Engineer: The target is a GP-PDE domain-containing protein from the Bacteroidota/Chlorobiota group.

Target sequence: MTSKVCWAGLAALFLLASCGNMDTNNESTAEAPEAAPVQVIAHRGGAKLAPENTLAAIRQAVELGVDMIEIDVILSKDGEVIVIHDDKIDRTTDGEGIVKEMTLEEIRQYDAGSWFDARFAGEKVPTLDEVFEAIDGRTILLIEIKDGDEAYPGLEKKVVDAIHRFDAGDWVVVQSFNQKSVLRTREMDPSLITYYLMGKNFADFYEELASESTSSTPLPYNGIAVHFSGIDAERAKKVHDTGYKLLVWTVNEEEDMEKMMTAGVDGIITDRPDQLKQLMKE

Starting minibinder: DRAWRALEEYLRDRFARMDANRLWRWIEYLMFAIRRTGDPELARFLERLLESARRLYLERVRREREQ

In silico complex, binder last:
Amino acid sequence: MTSKVCWAGLAALFLLASCGNMDTNNESTAEAPEAAPVQVIAHRGGAKLAPENTLAAIRQAVELGVDMIEIDVILSKDGEVIVIHDDKIDRTTDGEGIVKEMTLEEIRQYDAGSWFDARFAGEKVPTLDEVFEAIDGRTILLIEIKDGDEAYPGLEKKVVDAIHRFDAGDWVVVQSFNQKSVLRTREMDPSLITYYLMGKNFADFYEELASESTSSTPLPYNGIAVHFSGIDAERAKKVHDTGYKLLVWTVNEEEDMEKMMTAGVDGIITDRPDQLKQLMKE
Amino acid sequence: DRAWRALEEYLRDRFARMDANRLWRWIEYLMFAIRRTGDPELARFLERLLESARRLYLERVRREREQ
């Protein structure tokens, strides 16, 4: 079956079935389809495959065909939104320095690839704009706002402004461990898909869900992204029953990937997107 | 072509009756579906639905904030 008409007909049937009621008198109950395959999310562009948070990693993740590419953003001294996980350049470049005390020009004089492997010599710490240009809407971009405006005044607005400049709202998702950053981003552009990142605080969050004390309409964000050790099938079901999507991070071992797929999570953030894609073919 | 437009009109009518949370889930689903399909005709159809769902979602959120 290779006809585009057959594919189109099949897709239409899936959309109609996902609206829910075959004999319905109440059309207001229609639900969006669940994403059947687990989303493959390249952590920092696939940090085991290429130097994290570089254009090389991002281009490789696009070519691999992942569902999302995850990156981390903070501000330089001169207010540029740059793509890097740490507040220092020391771990992922051949230089040393605190990002908020360095201009973009100063940061870009250092090599961001050779620490990982010599074949990546010449990579630079990217700007967010350069990442948007490299992806060009081919893959969904998952942006982690690090620490938010509390640590980097103006970061949140600069991220939203960049999304608007590139008309990227249809392929960008925003997340943060700082709940205020998620909420402020959503206030600036309510149409953005947003996730709340959680580690140890998931236990308290889950306890509130279990007590039914946290439900509100509309939901404060689209989903949560939780450390995978806190998730099993029961907890995933409760998260879904509340209405949240569920991502897990950072899942790098095959056994843990299998456990998370069995638990029913919506997406897996991994340094090994190649390995996850291979597992899903099996 | 007429089948696609009829389906589009049907789904837009369903979207018009949805609350913000349901519209939000449809928007997220459509973002992924557009990128997963290899069929350009289906992709263009899904893009039109996404545009419609986003417009309705923003209106729905604005009205809910004003209450």
């Amino acid at each position: 079956m290779t006809s585009k008409v057959c594919w189109a007909g099949l897709a239409a049937l899936f959309l109609l079935a996902s609206c829910g009621n075959m004999d319905t008198n109440n059309e207001s109950t229609a639900e969006a389809p669940e994403a059947a395959p687990v989303q493959v999310i390249a952590h920092r562009g696939g940090a085991k495959l290429a130097p994290e948070n570089t254009l090389a990693a991002i281009r490789q993740a696009v070519e691999l065909g992942v569902d999302m590419i995850e990156i981390d953003v903070i501000l330089s001294k001169d207010g540029e939104v740059i793509v890097i996980h740490d507040d220092k350049i020391d771990r992922t470049t051949d230089g040393e320095g605190i990002v908020k005390e360095m201009t973009l020009e100063e940061i870009r004089q250092y090599d961001a690839g050779s620490w990982f492997d010599a074949r990546f010599a010449g990579e630079k710490v990217p700007t967010l704009d350069e990442v948007f240009e490299a992806i060009d809407g081919r893959t969904i971009l998952l942006i982690e706002i690090k620490d938010g405006d509390e640590a980097y005044p103006g970061l949140e607005k600069k991220v939203v402004d960049a999304i608007h400049r590139f008309d990227a709202g249809d392929w960008v998702v925003v997340q943060s461990f700082n709940q205020k950053s998620v909420l402020r981003t959503r206030e600036m552009d309510p149409s953005l898909i947003t996730y709340y990142l959680m580690g140890k605080n998931f236990a308290d969050f889950y306890e509130e869900l279990a007590s039914e004390s946290t439900s509100s309409t509309p939901l404060p964000y689209n989903g949560i992204a939780v450390h995978f050790s806190g998730i099993d099938a029961e907890r995933a079901k409760k998260v879904h029953d509340t209405g949240y999507k569920l991502l897990v991070w950072t899942v790098n071992e095959e056994e843990d990937m299998e456990k998370m797929m069995t638990a029913g999570v919506d997406g897996i953030i991994t340094d090994r997107p190649d390995q996850l894609k291979q597992l899903m073919k099996e | 072509d007429r089948a696609w437009r009829a389906l589009e009109e049907y789904l837009r009518d369903r979207f018009a009756r949805m609350d913000a949370n349901r519209l939000w889930r449809w928007i997220e689903y459509l973002m992924f579906a557009i990128r997963r399909t290899g069929d350009p005709e289906l992709a263009r159809f899904l893009e039109r639905l996404l545009e419609s769902a986003r417009r309705l979602y923003l209106e729905r959120v604005r009205r809910e904030r004003e209450q």

Analyst: All structures and binding changes here are computed predictions, not laboratory measurements.

Engineer: The first step edits the binder's Trp4 to Tyr, Arg14 to Thr, Trp26 to Tyr and Arg54 to Tyr. What happens?

Analyst: The predicted effect is strongly negative, with no reliable placement of the binder. Originally, Trp4 rests on target Ala8, Arg14 only grazes the target, Trp26 lies against target Leu15, Cys19 and Glu31 through Pro33, and Arg54 forms a salt bridge with target Asp170. Shrinking the ring at 26 or removing the charge at 54 could each matter. The starting design remains the template, the best so far and the base for further edits.

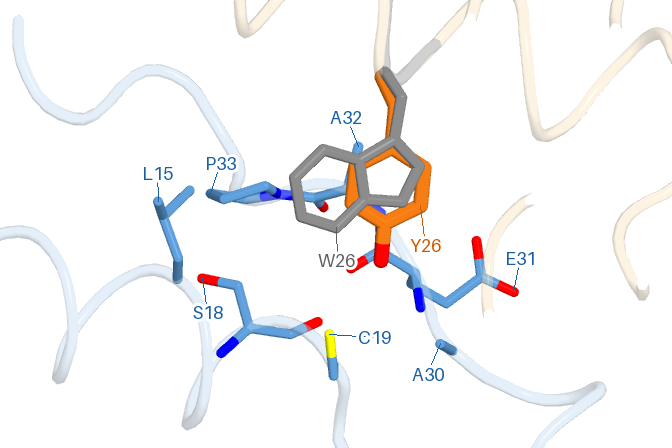
Trp26 to Tyr, laid onto the template's pose near target Leu15, Cys19 and Pro33, with the old side chain gray, the new one orange and target residues blue. These views use one predicted model apiece and draw its polar contacts as dashes; the text counts only contacts that most of the models share.

Engineer: What about Glu28 to Tyr in helix 2, with Asp39 to Pro in the following loop?

Analyst: This pair has a strongly negative predicted effect and is dropped. Glu28 touches target Ile193 and hydrogen-bonds to target Tyr195, whereas the new tyrosine meets target Lys245. Proline gives up Asp39's contacts with target Lys4 and Trp7, and may also constrain the loop. Either edit could be responsible.

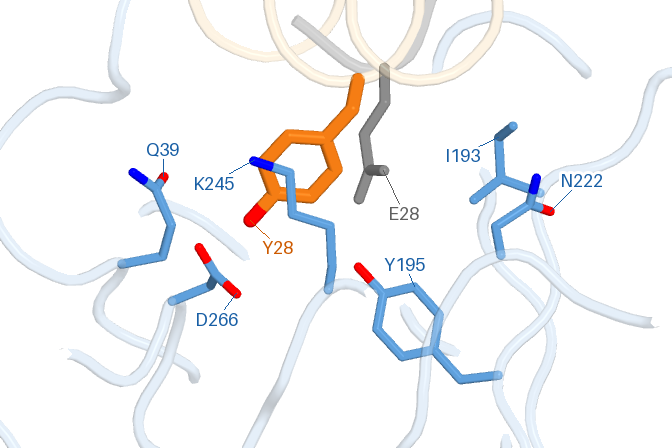
Glu28 to Tyr, with target Ile193, Tyr195 and Lys245.

Engineer: And Trp24 to Ala, alone in helix 2?

Analyst: The predicted effect is positive, so Ala24 enters the template. Tryptophan contacts target Arg186, Ile193, Tyr221 and Asn222, hydrogen-bonding to the last, while alanine only brushes Ile193 and Asn222. Elsewhere, binder Glu64 reaches target Pro218. The lost contacts do not explain the gain, though perhaps the bulky ring hinders how the helix settles.

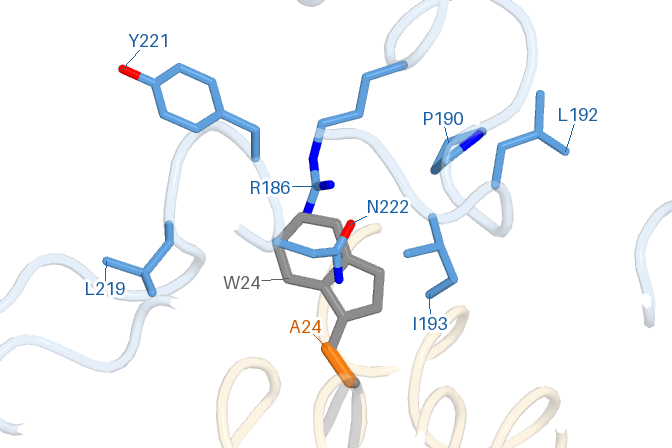
Trp24 to Ala, with target Arg186, Ile193, Tyr221 and Asn222.

Engineer: How does Arg65 to Tyr fare, near the end of helix 3?

Analyst: Its predicted effect is negative, and Arg65 stays. Arginine makes a salt bridge with target Glu187; tyrosine instead hydrogen-bonds to target Arg186 and leans on target Pro190. The charge pair may be worth more than those replacements.

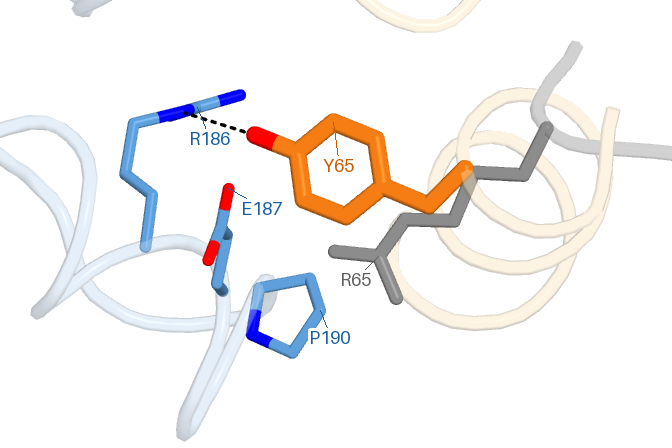
Arg65 to Tyr, beside target Arg186, Glu187 and Pro190.

Engineer: The next step combines Leu7 to Ile in helix 1 with Asn21 to Gln in helix 2.

Analyst: Together they have a negative predicted effect, so neither is kept. Asn21 hydrogen-bonds to target Thr217 and the backbone of target Ser216 and Leu219. Glutamine, one carbon longer, only skims that loop, suggesting that the amide's reach matters. However, Ile7 also loses leucine's contact with target Ala12, so the cause is not isolated.

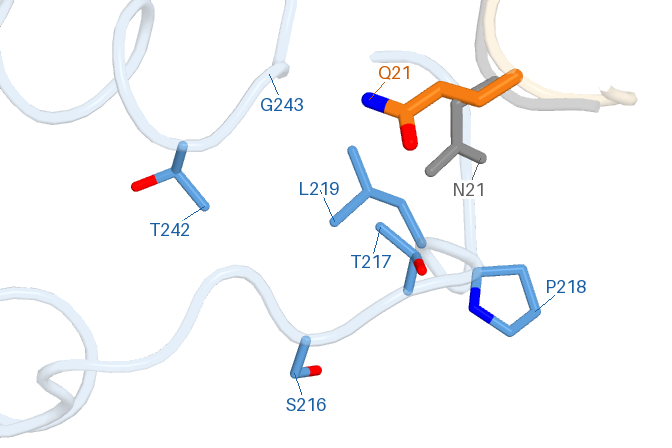
Asn21 to Gln, with target Ser216, Thr217, Pro218 and Leu219.

Engineer: What comes of Leu11 to Ala, Asp19 to Tyr, Arg22 to Leu and Met31 to His?

Analyst: A strongly negative predicted effect, leaving the template unchanged. The variant has no dependable pose, so only the old contacts offer clues. Leu11 touches target Leu15, Asp19 hardly reaches the target, and Arg22 pairs with target Glu31. Met31 nestles among target Ile140, Asp170, Trp171 and Ile193, a largely nonpolar patch that may suit it better than a rigid, polar histidine.

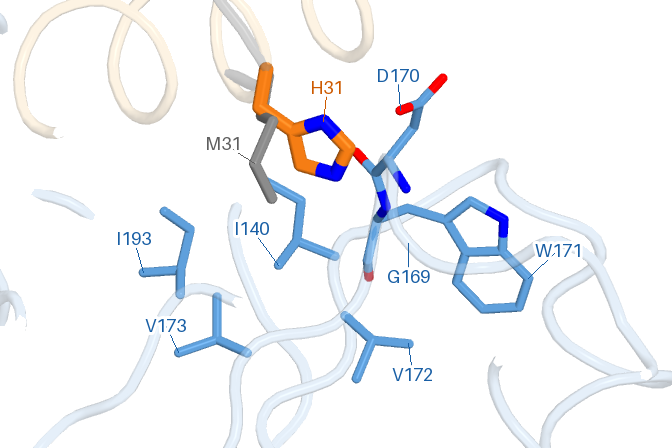
Met31 to His, laid onto the template's pose among target Ile140, Asp170, Trp171 and Ile193.

Engineer: And Arg25 to Ser, Tyr29 to Met, Glu41 to Trp and Arg54 to Asn?

Analyst: The predicted effect is strongly negative here too, and the template stands. No trustworthy pose emerges. The edits remove the charges that pair Arg25 with target Glu31, Glu41 with target Lys4 and Arg54 with target Asp170, along with Tyr29's ring on target Pro33. Lost charge complementarity is a plausible cause.

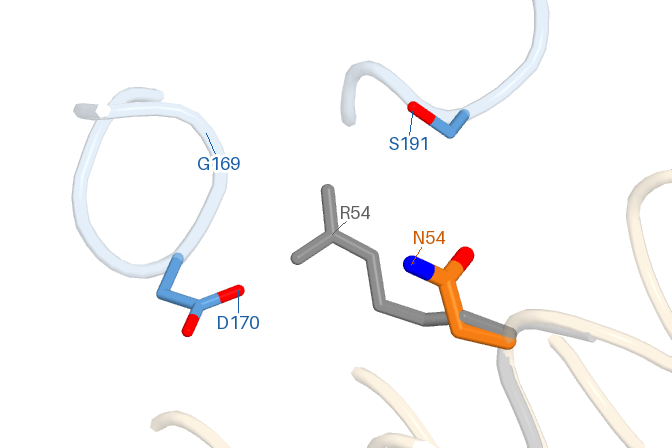
Arg54 to Asn, superimposed on the template's pose by target Gly169, Asp170 and Ser191.

Engineer: What does Leu58 to Ala do in helix 3?

Analyst: Its predicted effect is positive, and Ala58 is carried forward. Both side chains touch target Pro190 and Ser191, but the binder shifts, and its Arg54 now also presses against target Gly169 and Ser191. A smaller side chain may let the helix sit more comfortably on these loops.

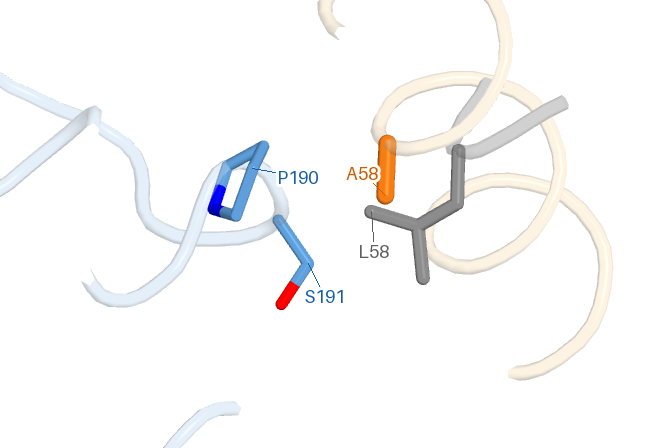
Leu58 to Ala, against target Pro190 and Ser191.

Engineer: Next come Ala20 to Ile and Arg54 to Tyr.

Analyst: For this pair the predicted effect is strongly negative, and both are discarded. The binder can no longer be placed with confidence. In the template, Ala20 touches target Pro218, while Arg54 pairs with target Asp170 and hydrogen-bonds to target Ser191. Every step replacing Arg54 so far fares badly, which suggests it matters, although none changes it alone.

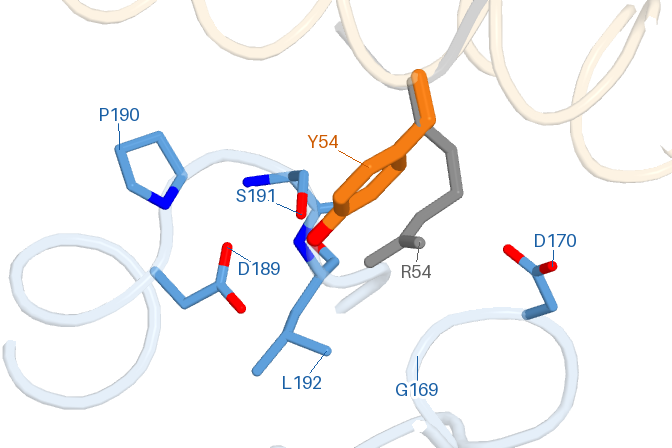
Arg54 to Tyr, laid onto the template's pose near target Gly169, Asp170 and Ser191.

Engineer: How about Tyr10 to Trp, Ala20 to Ile, Arg35 to Ser and Arg62 to His?

Analyst: The predicted effect is negative, so the template holds. Arg35 hydrogen-bonds to the backbone of target Gly137 and Asp170; serine, probably too short for that, touches target Ile140 instead. His62 loses arginine's contact with target Pro190, and position 10 stays peripheral. Ile20 still meets target Pro218, which casts more suspicion on Tyr54 in the previous step.

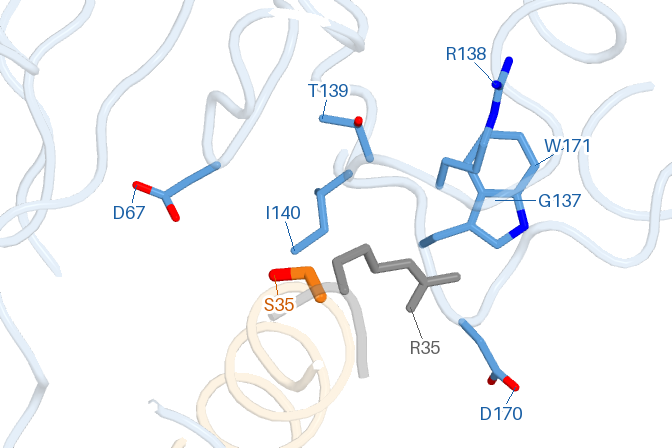
Arg35 to Ser, with target Gly137, Ile140, Asp170 and Trp171.

Engineer: And Tyr57 to Met, by itself in helix 3?

Analyst: The predicted effect is about neutral, and Tyr57 stays. A hydrogen bond to target Asn222 gives way to contact with target Ser191, while binder Ala20 and Ala58 lose their packing. That hydrogen bond appears dispensable.

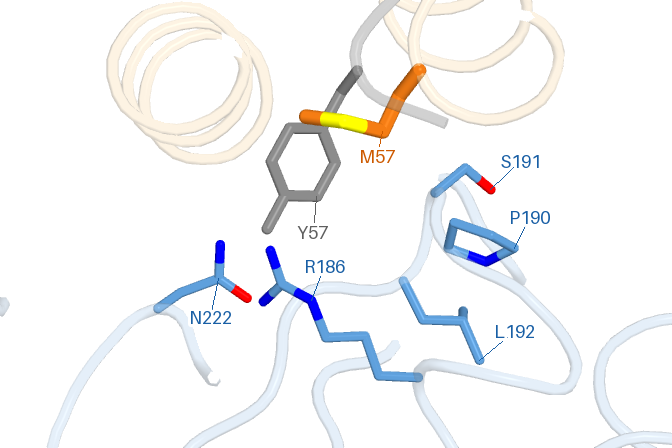
Tyr57 to Met, with target Pro190, Ser191 and Asn222.

Engineer: What follows from Met31 to Arg in helix 2?

Analyst: This single edit has a strongly negative predicted effect, so methionine is retained. Met31 fits against target Ile140, Asp170 and Trp171, while the arginine variant finds no convincing pose. Despite the nearby aspartate, burying a charge among nonpolar groups probably costs too much. The earlier step containing His31 is consistent with that.

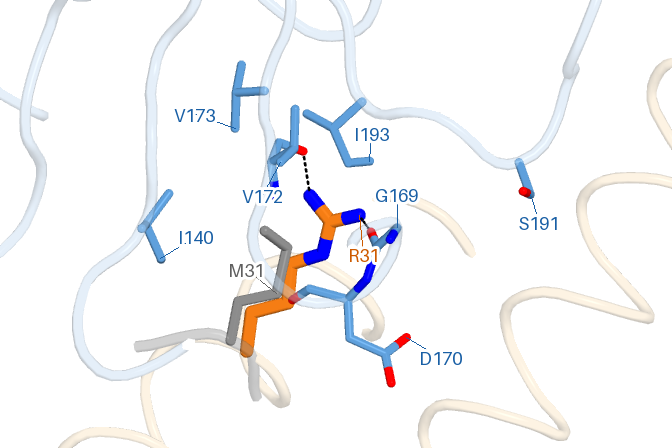
Met31 to Arg, superimposed on the template's pose near target Ile140, Asp170 and Ile193.

Engineer: On the same helix, what about Tyr29 to Phe with Phe32 to Leu?

Analyst: The predicted effect is positive, and both join the template. Phe29 keeps the contact with target Pro33 without a hydroxyl. Leu32 holds on to target Gln39 and Asp67 but drops Met68 and Ile140 at this step. Binder Arg36 gains hydrogen bonds to the backbone of target Ala36 and Pro37. Trimming may allow a closer fit, though neither edit can take sole credit.

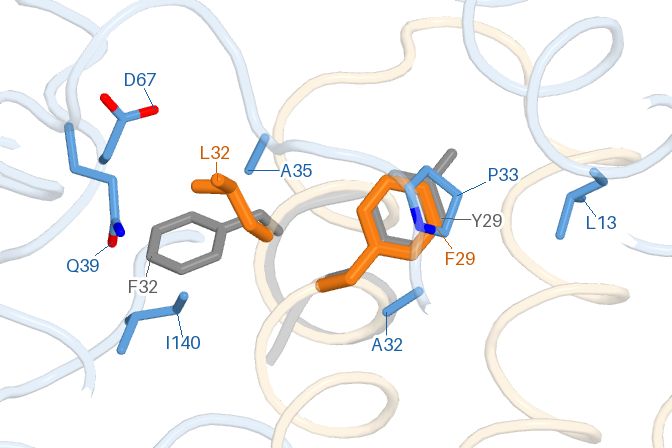
Phe32 to Leu and Tyr29 to Phe, with target Pro33, Gln39, Asp67 and Ile140.

Engineer: Then Leu46 to Tyr, in helix 3?

Analyst: Essentially neutral in predicted effect, and not adopted. Leucine has no lasting target contact, and tyrosine merely grazes target Leu15, so the position seems peripheral. Binder Arg25 loses its salt bridge with target Glu31 without evident cost.

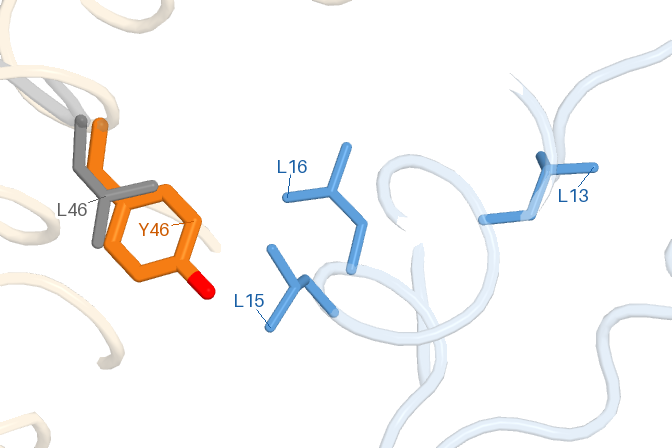
Leu46 to Tyr, near target Leu13, Leu15 and Leu16.

Engineer: What happens with Leu7 to Phe, Tyr10 to Trp, Glu28 to Ile and Tyr57 to Met?

Analyst: Their combined predicted effect is positive, and all enter the template. Where Leu7 touches target Phe14, Phe7 also covers target Leu10, Leu13 and Ala17. Trp10 trades a backbone hydrogen bond for packing against target Leu13, Ala17 and Met22. Larger rings plausibly suit this greasy stretch.

Ile28 gives up the hydrogen bond to target Tyr195 and lies against target Ile193 and Lys245, while Met57 again loses the bond to target Asn222 and touches Ser191. Credit cannot be assigned: Met57 alone is neutral earlier, and Trp10 also appears in a negative step.

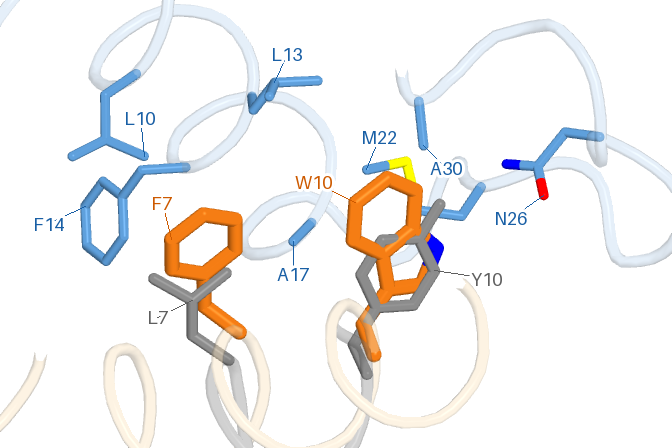
Tyr10 to Trp and Leu7 to Phe, with target Leu10, Leu13, Phe14, Ala17 and Met22.

Engineer: And Trp26 to Tyr with Arg36 to Tyr, both in helix 2?

Analyst: The predicted effect is strongly negative, so neither is kept. Trp26 lies against target Leu13 and Glu31 through Pro33 and hydrogen-bonds to the backbone of target Ala30; tyrosine moves to target Cys19. Tyr36 hydrogen-bonds to target Asp67 but loses arginine's salt bridge there and its bonds to the backbone of target Ala35 through Pro37. The binder shifts and helix 1 leaves target Phe14, suggesting that one or both original residues anchor the pose.

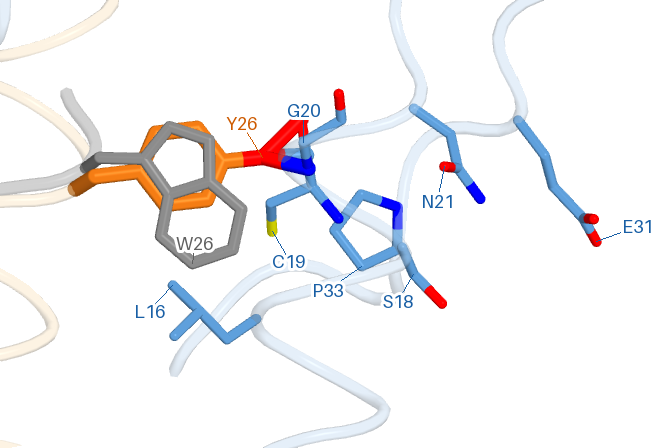
Trp26 to Tyr, with target Cys19, Glu31 and Pro33.

Engineer: Which design is best overall?

Analyst: The template carrying Phe7, Trp10, Ala24, Ile28, Phe29, Leu32, Met57 and Ala58. Relative to the start, the predicted effect is strongly positive, and the interface is confidently modelled.

Final sequence: DRAWRAFEEWLRDRFARMDANRLARWIIFLMLAIRRTGDPELARFLERLLESARRLMAERVRREREQ

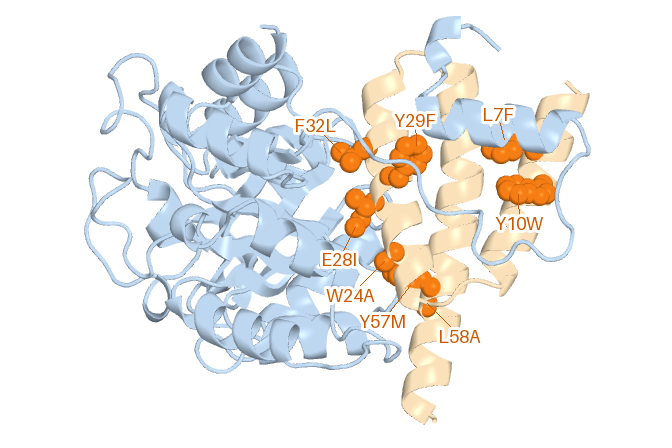
The whole final complex, with the target pale blue, the binder pale orange and side chains that differ from the start as orange spheres.

Engineer: So what does this target want from a binder?

Analyst: The predictions favor a nonpolar face on binder helix 2: Trp26 and Phe29 around target Pro33, Ile28 on target Ile193, and Met31 and Leu32 by target Ile140. Large aromatics at binder positions 7 and 10 cover the target's hydrophobic helix around Leu13. Around that core, they favor Asn21 bonding to the backbone of target Leu219, and arginines at 22, 35, 36 and 54 reaching target Glu31, Asp67, Asp170 and loop backbones. Alanine is preferred to the original bulky residues at 24 and 58.

Single edits argue against arginine at 31 and tyrosine at 65. Combined edits suggest, less certainly, avoiding tyrosine at 26 or 28, a longer amide at 21, and the loss of Arg35, Arg36 or Arg54.